The target is a bacterial protein with a bulb-type lectin domain, and the sequence here may cover just that domain. The site is a stretch of beta structure and its neighbouring loops, where a binder can pair a strand of its own.

Target sequence: MSLPFTLPPVVPSENDRLHPGQSLQPGQYIDSANGQYRFIYQQDGNLVLYRGSHPLWAAASNGPTGHCIMQEDGNLVIYVNNTPIWASGTNGHPMGTLVMQNDGNAVIYGAVWASNTVQA

Starting minibinder, 66 residues: MRELTIDEALELYRREGFEAFRHTYVRNDKGLSIYVAFLPPPPPEERSDADVEEFARNLREAFALA

Computed backbone of the complex, before any changes:
Amino acid sequence: MSLPFTLPPVVPSENDRLHPGQSLQPGQYIDSANGQYRFIYQQDGNLVLYRGSHPLWAAASNGPTGHCIMQEDGNLVIYVNNTPIWASGTNGHPMGTLVMQNDGNAVIYGAVWASNTVQA
Amino acid sequence: MRELTIDEALELYRREGFEAFRHTYVRNDKGLSIYVAFLPPPPPEERSDADVEEFARNLREAFALA
Repeated sequence: MSLPFTLPPVVPSENDRLHPGQSLQPGQYIDSANGQYRFIYQQDGNLVLYRGSHPLWAAASNGPTGHCIMQEDGNLVIYVNNTPIWASGTNGHPMGTLVMQNDGNAVIYGAVWASNTVQA
Repeated sequence: MRELTIDEALELYRREGFEAFRHTYVRNDKGLSIYVAFLPPPPPEERSDADVEEFARNLREAFALA
């Protein structure tokens, strides 16, 4: 019962992104598809991006815990007791998706749209 | 002037990194546009040609999924 060694891994769920309306509870994370980067809302209340075990960035939100939500208005926000304590400032771009990418960047992509432009 | 072509976005990323991309619209040759916002990325040791090439791939994939 051994498999060929050349098959790429199949990602069983898309754990590399937050869809609009999804949140991270304390201890929850998204990992890049290559497994090298983790974007985690920690149980100490901090939001941290890791490369392996090495912290690369932190929001410095450590303290009382709440949740980190990818809002449908395009803002990524940490709430504690219904009070926003940190935000990405990306509101106004609805239905954004947060992606933890293989290049180590956490990026919010808004919805793709086409302008109805007349051909030049 | 907030809308960039893909080539302009790659050039801006090389020169100024993620802070230039907090509120950026990118338009491809097919007239499709997407909003892109980098959250504060990991502090890079250096931005290499490989980093720029991977950014280009990620942009193209983001347009293809939409």

Every structure and binding effect below is computed, not measured.

At the start, the binder's third strand and the loop after it, roughly Ser33 to Leu39, run antiparallel to target residues Ala106 to Trp113. The binder's second helix lies over target Gln101, Asp103 and Tyr109. Each design is built on, and compared with, the best one so far, which I'll call the working design.

The first edit is P42T, at a binder loop proline that rests on target Leu56. When it is applied, predicted binding should stay about the same, so the starting design is retained. Thr42 has no lasting contact with the target, which suggests that the proline's contact is worth little or is offset by shifts elsewhere.

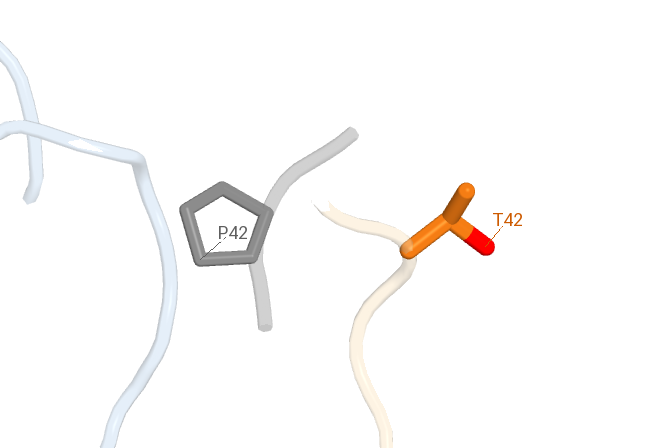
P42T, with the old binder laid onto the new pose, the old side chain gray and the new one orange; target residues, blue in close-ups, are too distant to appear here. Each close-up shows one of several predicted models, with close polar atoms joined by dashes; the text goes by what most predictions agree on, which may be fewer bonds.

N58L changes a residue in the binder's second helix that touches target Gln101 and hydrogen-bonds to Asp103. Taken alone, this variant may well bind more tightly, going by the prediction, and it becomes the working design. Leu58 keeps the Gln101 contact and gives up the hydrogen bond, while binder Tyr13 now bonds to Asp103. Leucine probably suits the nonpolar stem of the glutamine, and the aspartate still has a partner.

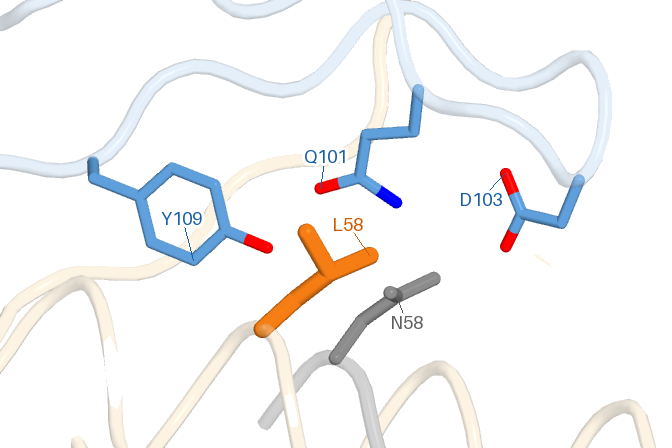
N58L beside target Gln101, Asp103 and Tyr109.

M1V/E45Y alters binder Met1, which has no consistent target contact, and loop residue Glu45, which grazes target Arg51. My guess from the modelling is that the pair greatly weakens binding, and it is dropped. No reliable bound structure emerges, so contacts cannot explain the loss or assign it to either edit.

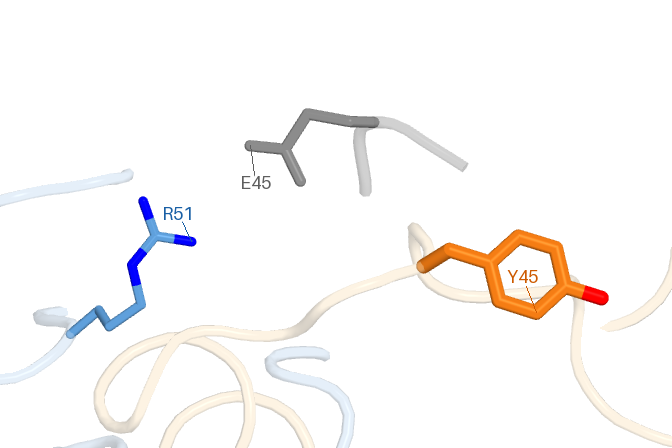
E45Y near target Arg51, with the variant laid onto the earlier design's pose.

Y35E sits in the middle of the binder's pairing strand, where tyrosine leans on target His93 and makes a backbone hydrogen bond with Gly110. With this edit, predicted binding should weaken sharply, so the tyrosine stays. The variant cannot be placed on the target with confidence. Presumably a short, charged side chain is a poor substitute for an aromatic ring against the histidine.

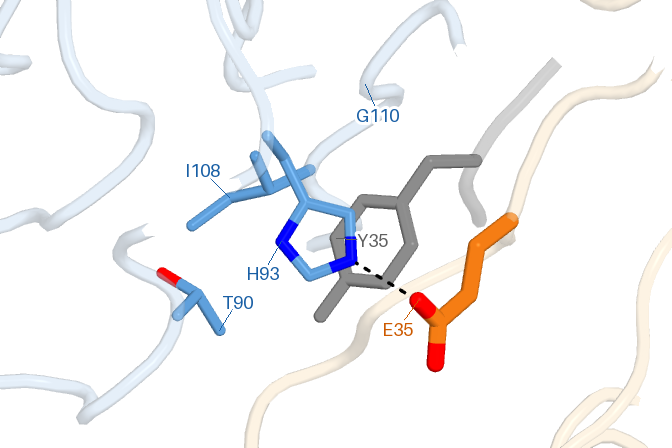
Y35E with target Thr90, His93, Ile108 and Gly110.

F38P/P41S replaces binder Phe38, which lies on target Asn105 and Val107 at the strand's end, and loop residue Pro41, which touches target Leu49 and Asn105. The variant is predicted to bind more tightly, and both edits carry forward. Pro38 only brushes target Ala106 and Val107, and Ser41 hardly reaches Asn105, but binder Phe18 now settles on Val107. Removing one ring may make room for another, and proline may steady the backbone, though this design cannot separate the edits.

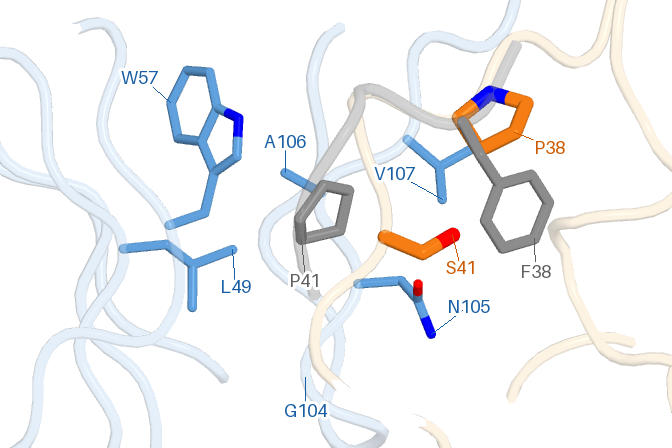
F38P/P41S among target Leu49, Trp57, Asn105, Ala106 and Val107.

L39Y falls just past the strand, where binder Leu39 nestles against target Phe39, Leu98 and Ala106 and pairs with the Ala106 backbone. I expect much weaker binding, and the edit is discarded. There is no dependable pose to inspect, but a longer, rigid side chain with a hydroxyl probably fits this hydrophobic recess badly.

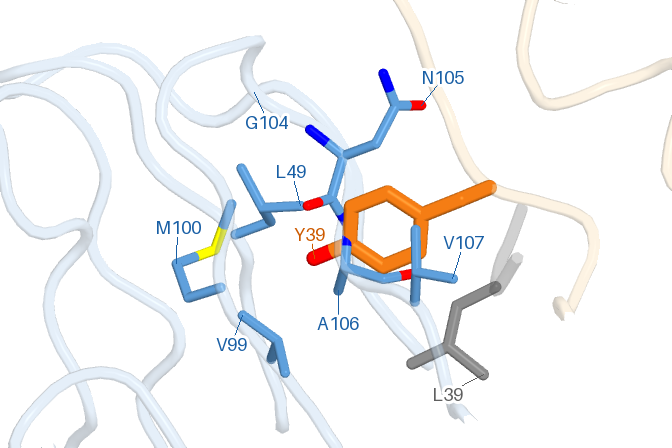
L39Y laid onto the earlier design's pose, near target Leu49, Val99, Met100 and Ala106.

In A37L/E45A, binder Ala37 starts out touching target Thr90 and pairing with the Ile108 backbone, while binder Glu45 by now has a salt bridge to target Arg51. When both edits are applied, predicted binding should strengthen, making this the working design. Leu37 keeps the alanine's contacts and also reaches target His93, as binder Tyr25 moves from His93 to target Val112. Ala45 loses the salt bridge. Fuller packing at position 37 is a plausible cause, although the edits arrive together.

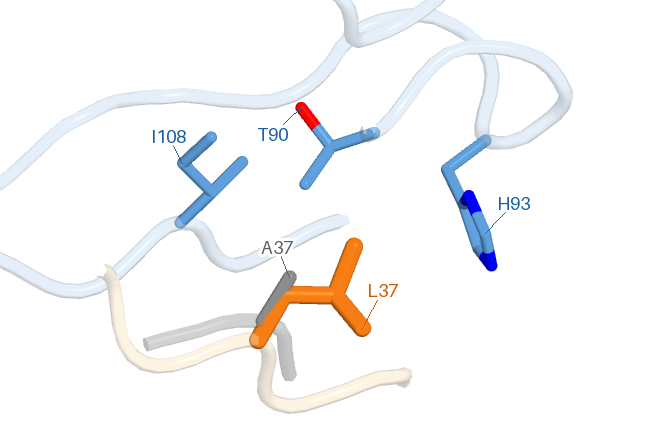
A37L beside target Thr90, His93 and Ile108.

Next is Y35E/A62H. Binder Tyr35 now lies against target His93 and the stretch from Ile108 to Val112, and hydrogen-bonds to the backbone of His93, Pro94 and Gly96. Binder Ala62, in the second helix, touches target Tyr109. As modelled, the variant may well bind less tightly, and it is set aside. Glu35 retains the strand pairing and both touches and hydrogen-bonds to His93, but loses the wider network. His62 still meets Tyr109, so I suspect position 35.

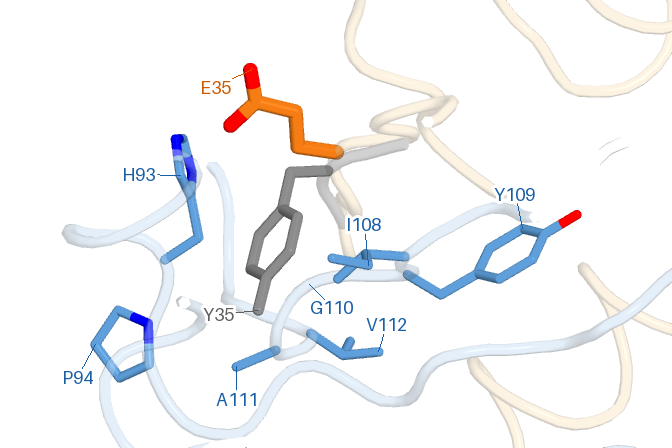
Y35E with target His93, Pro94 and Ile108 to Val112.

Y35L/S41F edits the same tyrosine along with binder Ser41, currently hydrogen-bonded to target Asn105. My reading of the prediction is that binding weakens greatly, so neither edit is kept. Leu35 holds only the His93 contact and the Gly110 backbone bond, while Phe41 gains packing against target Phe39, Leu49, Trp57 and Ala106. Either that new surface cannot make up for the tyrosine, or it carries a cost of its own.

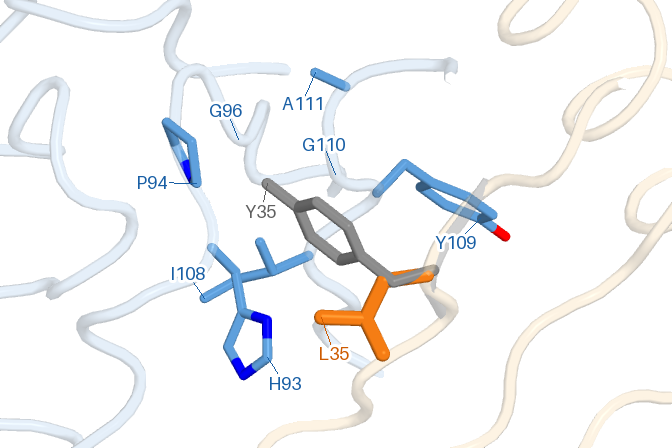
Y35L with target His93, Pro94, Gly96 and Ile108 to Ala111.

L32E is at the start of the binder's pairing strand, where leucine skims target Ser115 and Thr117. With it, computed binding should remain about level, and the working design stands. Glu32 finds no regular partner, so this position is probably peripheral enough to leave a charge in water.

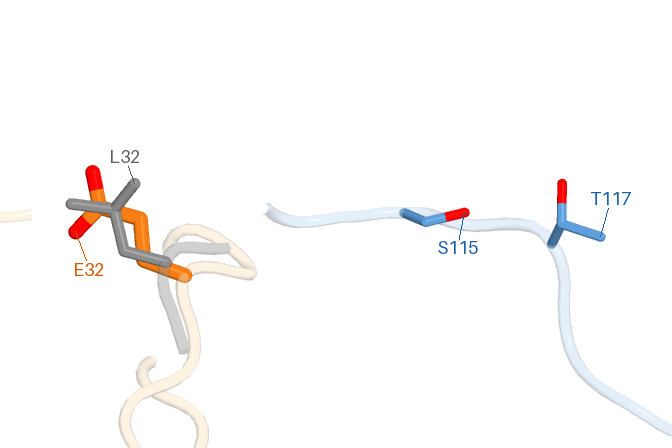
L32E near target Ser115 and Thr117.

P38Q swaps the binder proline that lightly touches target Ala106 and Val107. Taken alone, this variant is predicted to bind far less tightly, and the proline stays. Gln38 does gain a hydrogen bond to target Asn105, so the contacts don't explain the drop. My inference is that proline's value lies in restricting the backbone where the strand ends.

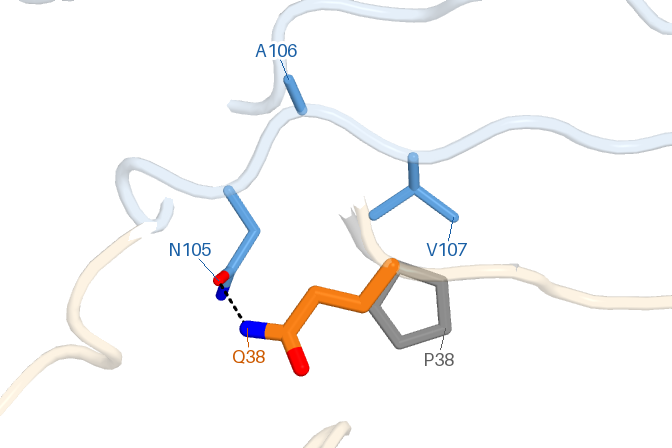
P38Q beside target Asn105, Ala106 and Val107.

L37A/P38F restores two starting residues, replacing binder Leu37, which touches target Thr90 and His93, and that same lightly engaged proline. I expect a large loss of binding, so the working design is unchanged. Ala37 keeps only its backbone bond. Phe38 returns to target Asn105 and Val107, and binder Phe18 loses hold of target Gln101 and Val107. That fits both lost packing at 37 and competition between the rings, without showing which matters more.

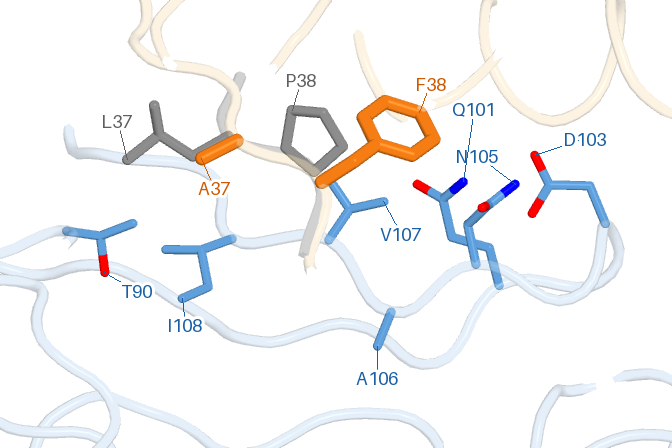
L37A/P38F with target Thr90, Gln101, Asn105, Val107 and Ile108.

F18M/P42S involves two binder loops: Phe18 sits on target Gln101, Asn105 and Val107, and Pro42 on target Leu56. When the pair is applied, predicted binding should strengthen, and both edits join the working design. Met18 still covers Asn105 and Val107, while Ser42 keeps the Leu56 contact and adds a hydrogen bond to its backbone. A close approach of like charges, binder Glu54 and target Asp103, also disappears. The new bond, the eased repulsion or methionine's flexibility could each contribute.

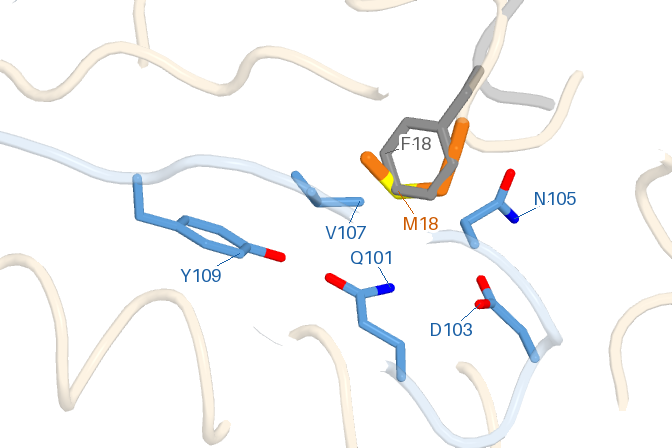
F18M near target Gln101, Asp103, Asn105, Val107 and Tyr109.

Y35Q/V36R changes neighbours on the binder strand: Tyr35, bonded to the target's His93 loop, and Val36, which rests on target Tyr109. The variant may well bind far less tightly, by the computed result, and is rejected. No trustworthy complex is predicted. Losing the ring and putting a long, charged side chain into a packed spot could both hurt.

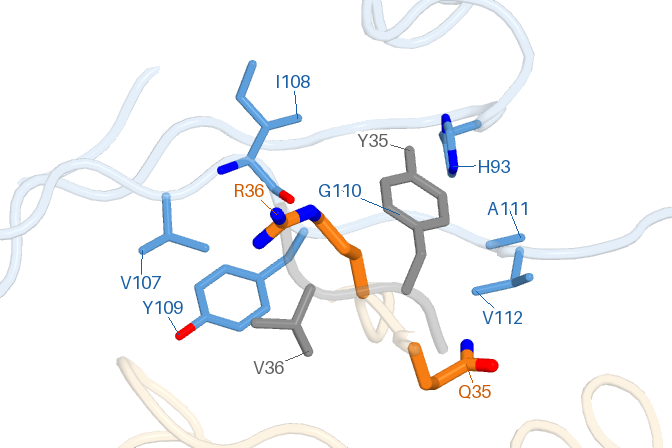
Y35Q/V36R with target His93 and Val107 to Val112.

V36F/P44I replaces that valine on target Tyr109 and binder Pro44, a loop residue touching target Asp103. My guess from the model is that binding weakens substantially, and both edits are left behind. Phe36 still meets Tyr109, but Ile44 has no stable contact. In between, binder Leu39, Pro40 and Ser41 lose their interactions with target Leu98, Trp57 and Asn105, respectively. Extra bulk on the strand or a looser loop may be dislodging this segment.

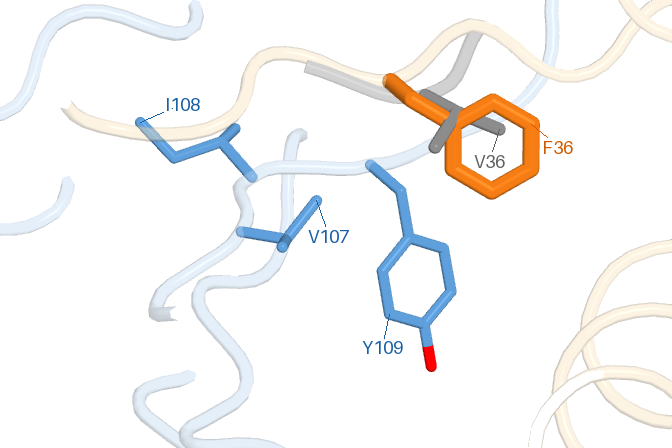
V36F beside target Val107, Ile108 and Tyr109.

Y35Q/S41P exchanges binder Tyr35, with its network around target His93, and Ser41, with its bond to target Asn105. With both applied, predicted binding should fall steeply, so neither is adopted. Gln35 touches and hydrogen-bonds to His93 and stays paired with target Gly110, but lacks the ring's broad packing. Pro41 meets target Trp57 as binder Pro40 loses it. The missing tyrosine is my main suspect, though the loop edit may add to the damage.

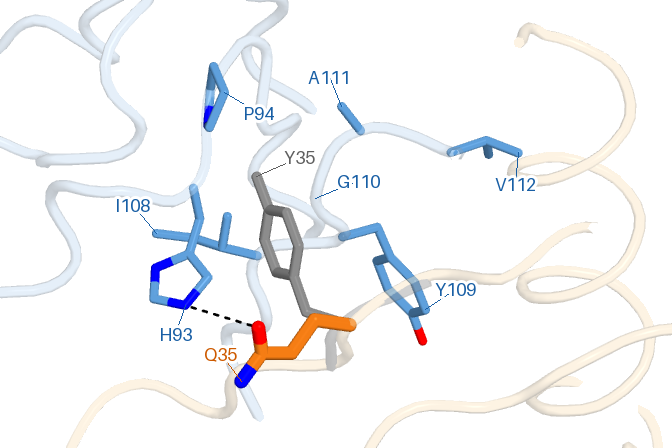
Y35Q with target His93, Pro94 and Ile108 to Val112.

Y25V/I34N alters Tyr25 on the binder's second strand, which contacts target Val112, and Ile34 on its third, which contacts target Gly110. This variant is expected to bind much less tightly and is not carried forward. Val25 no longer reliably reaches the target, and Asn34 only grazes target Tyr109 to Ala111. Both edits remove packing surface, and they may also unsettle the binder's own sheet.

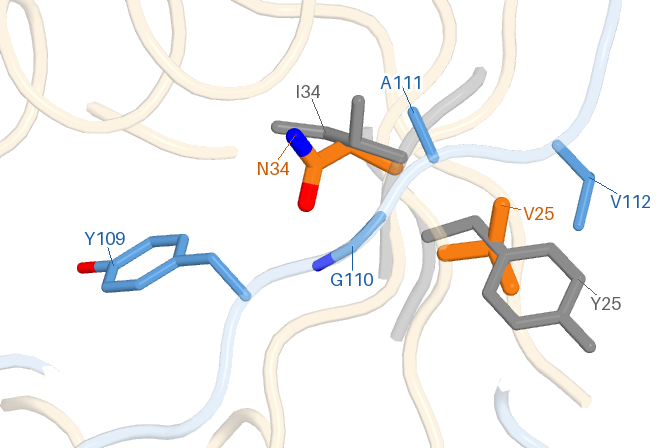
Y25V/I34N near target Tyr109 to Val112.

S33L/Y35I changes binder Ser33, which touches target Val112 and pairs with its backbone, and Tyr35, lodged between the target's strand and His93 loop. I expect this to weaken binding greatly, so the working design holds. Leu33 makes the same contacts as serine. Ile35 touches target His93, Gly110 and Val112 and remains paired, but cannot hydrogen-bond to the loop. Hydrophobic bulk at 35 seems insufficient, although a cost from Leu33 can't be excluded.

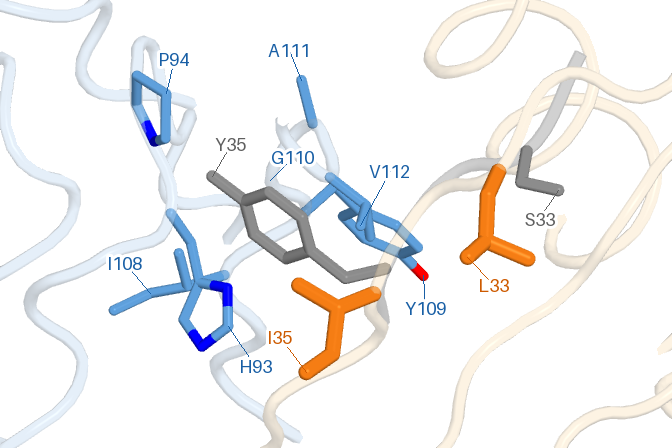
S33L/Y35I with target His93, Pro94 and Ile108 to Val112.

The best design overall is therefore F18M/A37L/F38P/P41S/P42S/E45A/N58L. It is predicted to bind far better than the start, with a confidently modelled interface.

Final sequence: MRELTIDEALELYRREGMEAFRHTYVRNDKGLSIYVLPLPSSPPAERSDADVEEFARLLREAFALA

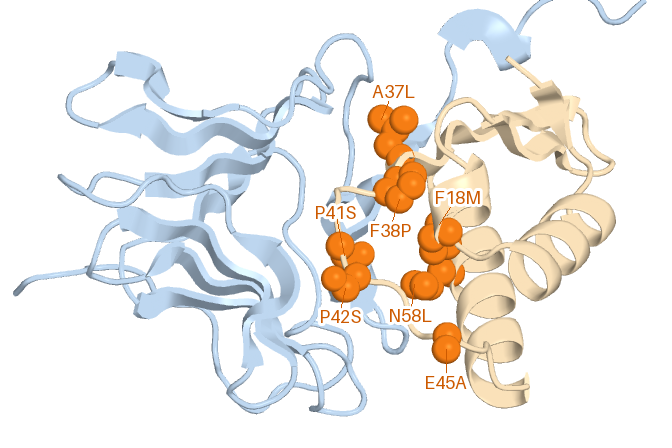
The whole final complex, with the target pale blue, the binder pale orange and the side chains that differ from the start as orange spheres.

For this target, the predictions favor a binder strand whose backbone pairs at positions 33, 35, 37 and 39 with target Val112, Gly110, Ile108 and Ala106. The clearest side-chain preference is binder Tyr35, which combines broad aromatic packing with hydrogen bonds to the target's His93 loop. Every design replacing it fares worse, though only Y35E is tested alone. The models also favor leucine at 39 against target Leu98 and Ala106, proline at 38, and leucine at 58, which ends up against target Val99, Gln101 and Tyr109.

With less certainty, because the evidence comes from paired edits, they favor binder Leu37 over target Thr90 and His93, Met18 over target Val107, and serines at 41 and 42 bonding to target Asn105 and the Leu56 backbone. The same caution applies to keeping binder Tyr25, Ile34 and a compact Val36. Position 32 appears tolerant, and the salt bridge from 45 looks dispensable. On these predictions, I would avoid tyrosine at 39, bulky or charged residues at 36, and any trade of Tyr35 or Pro38 for a simple polar contact.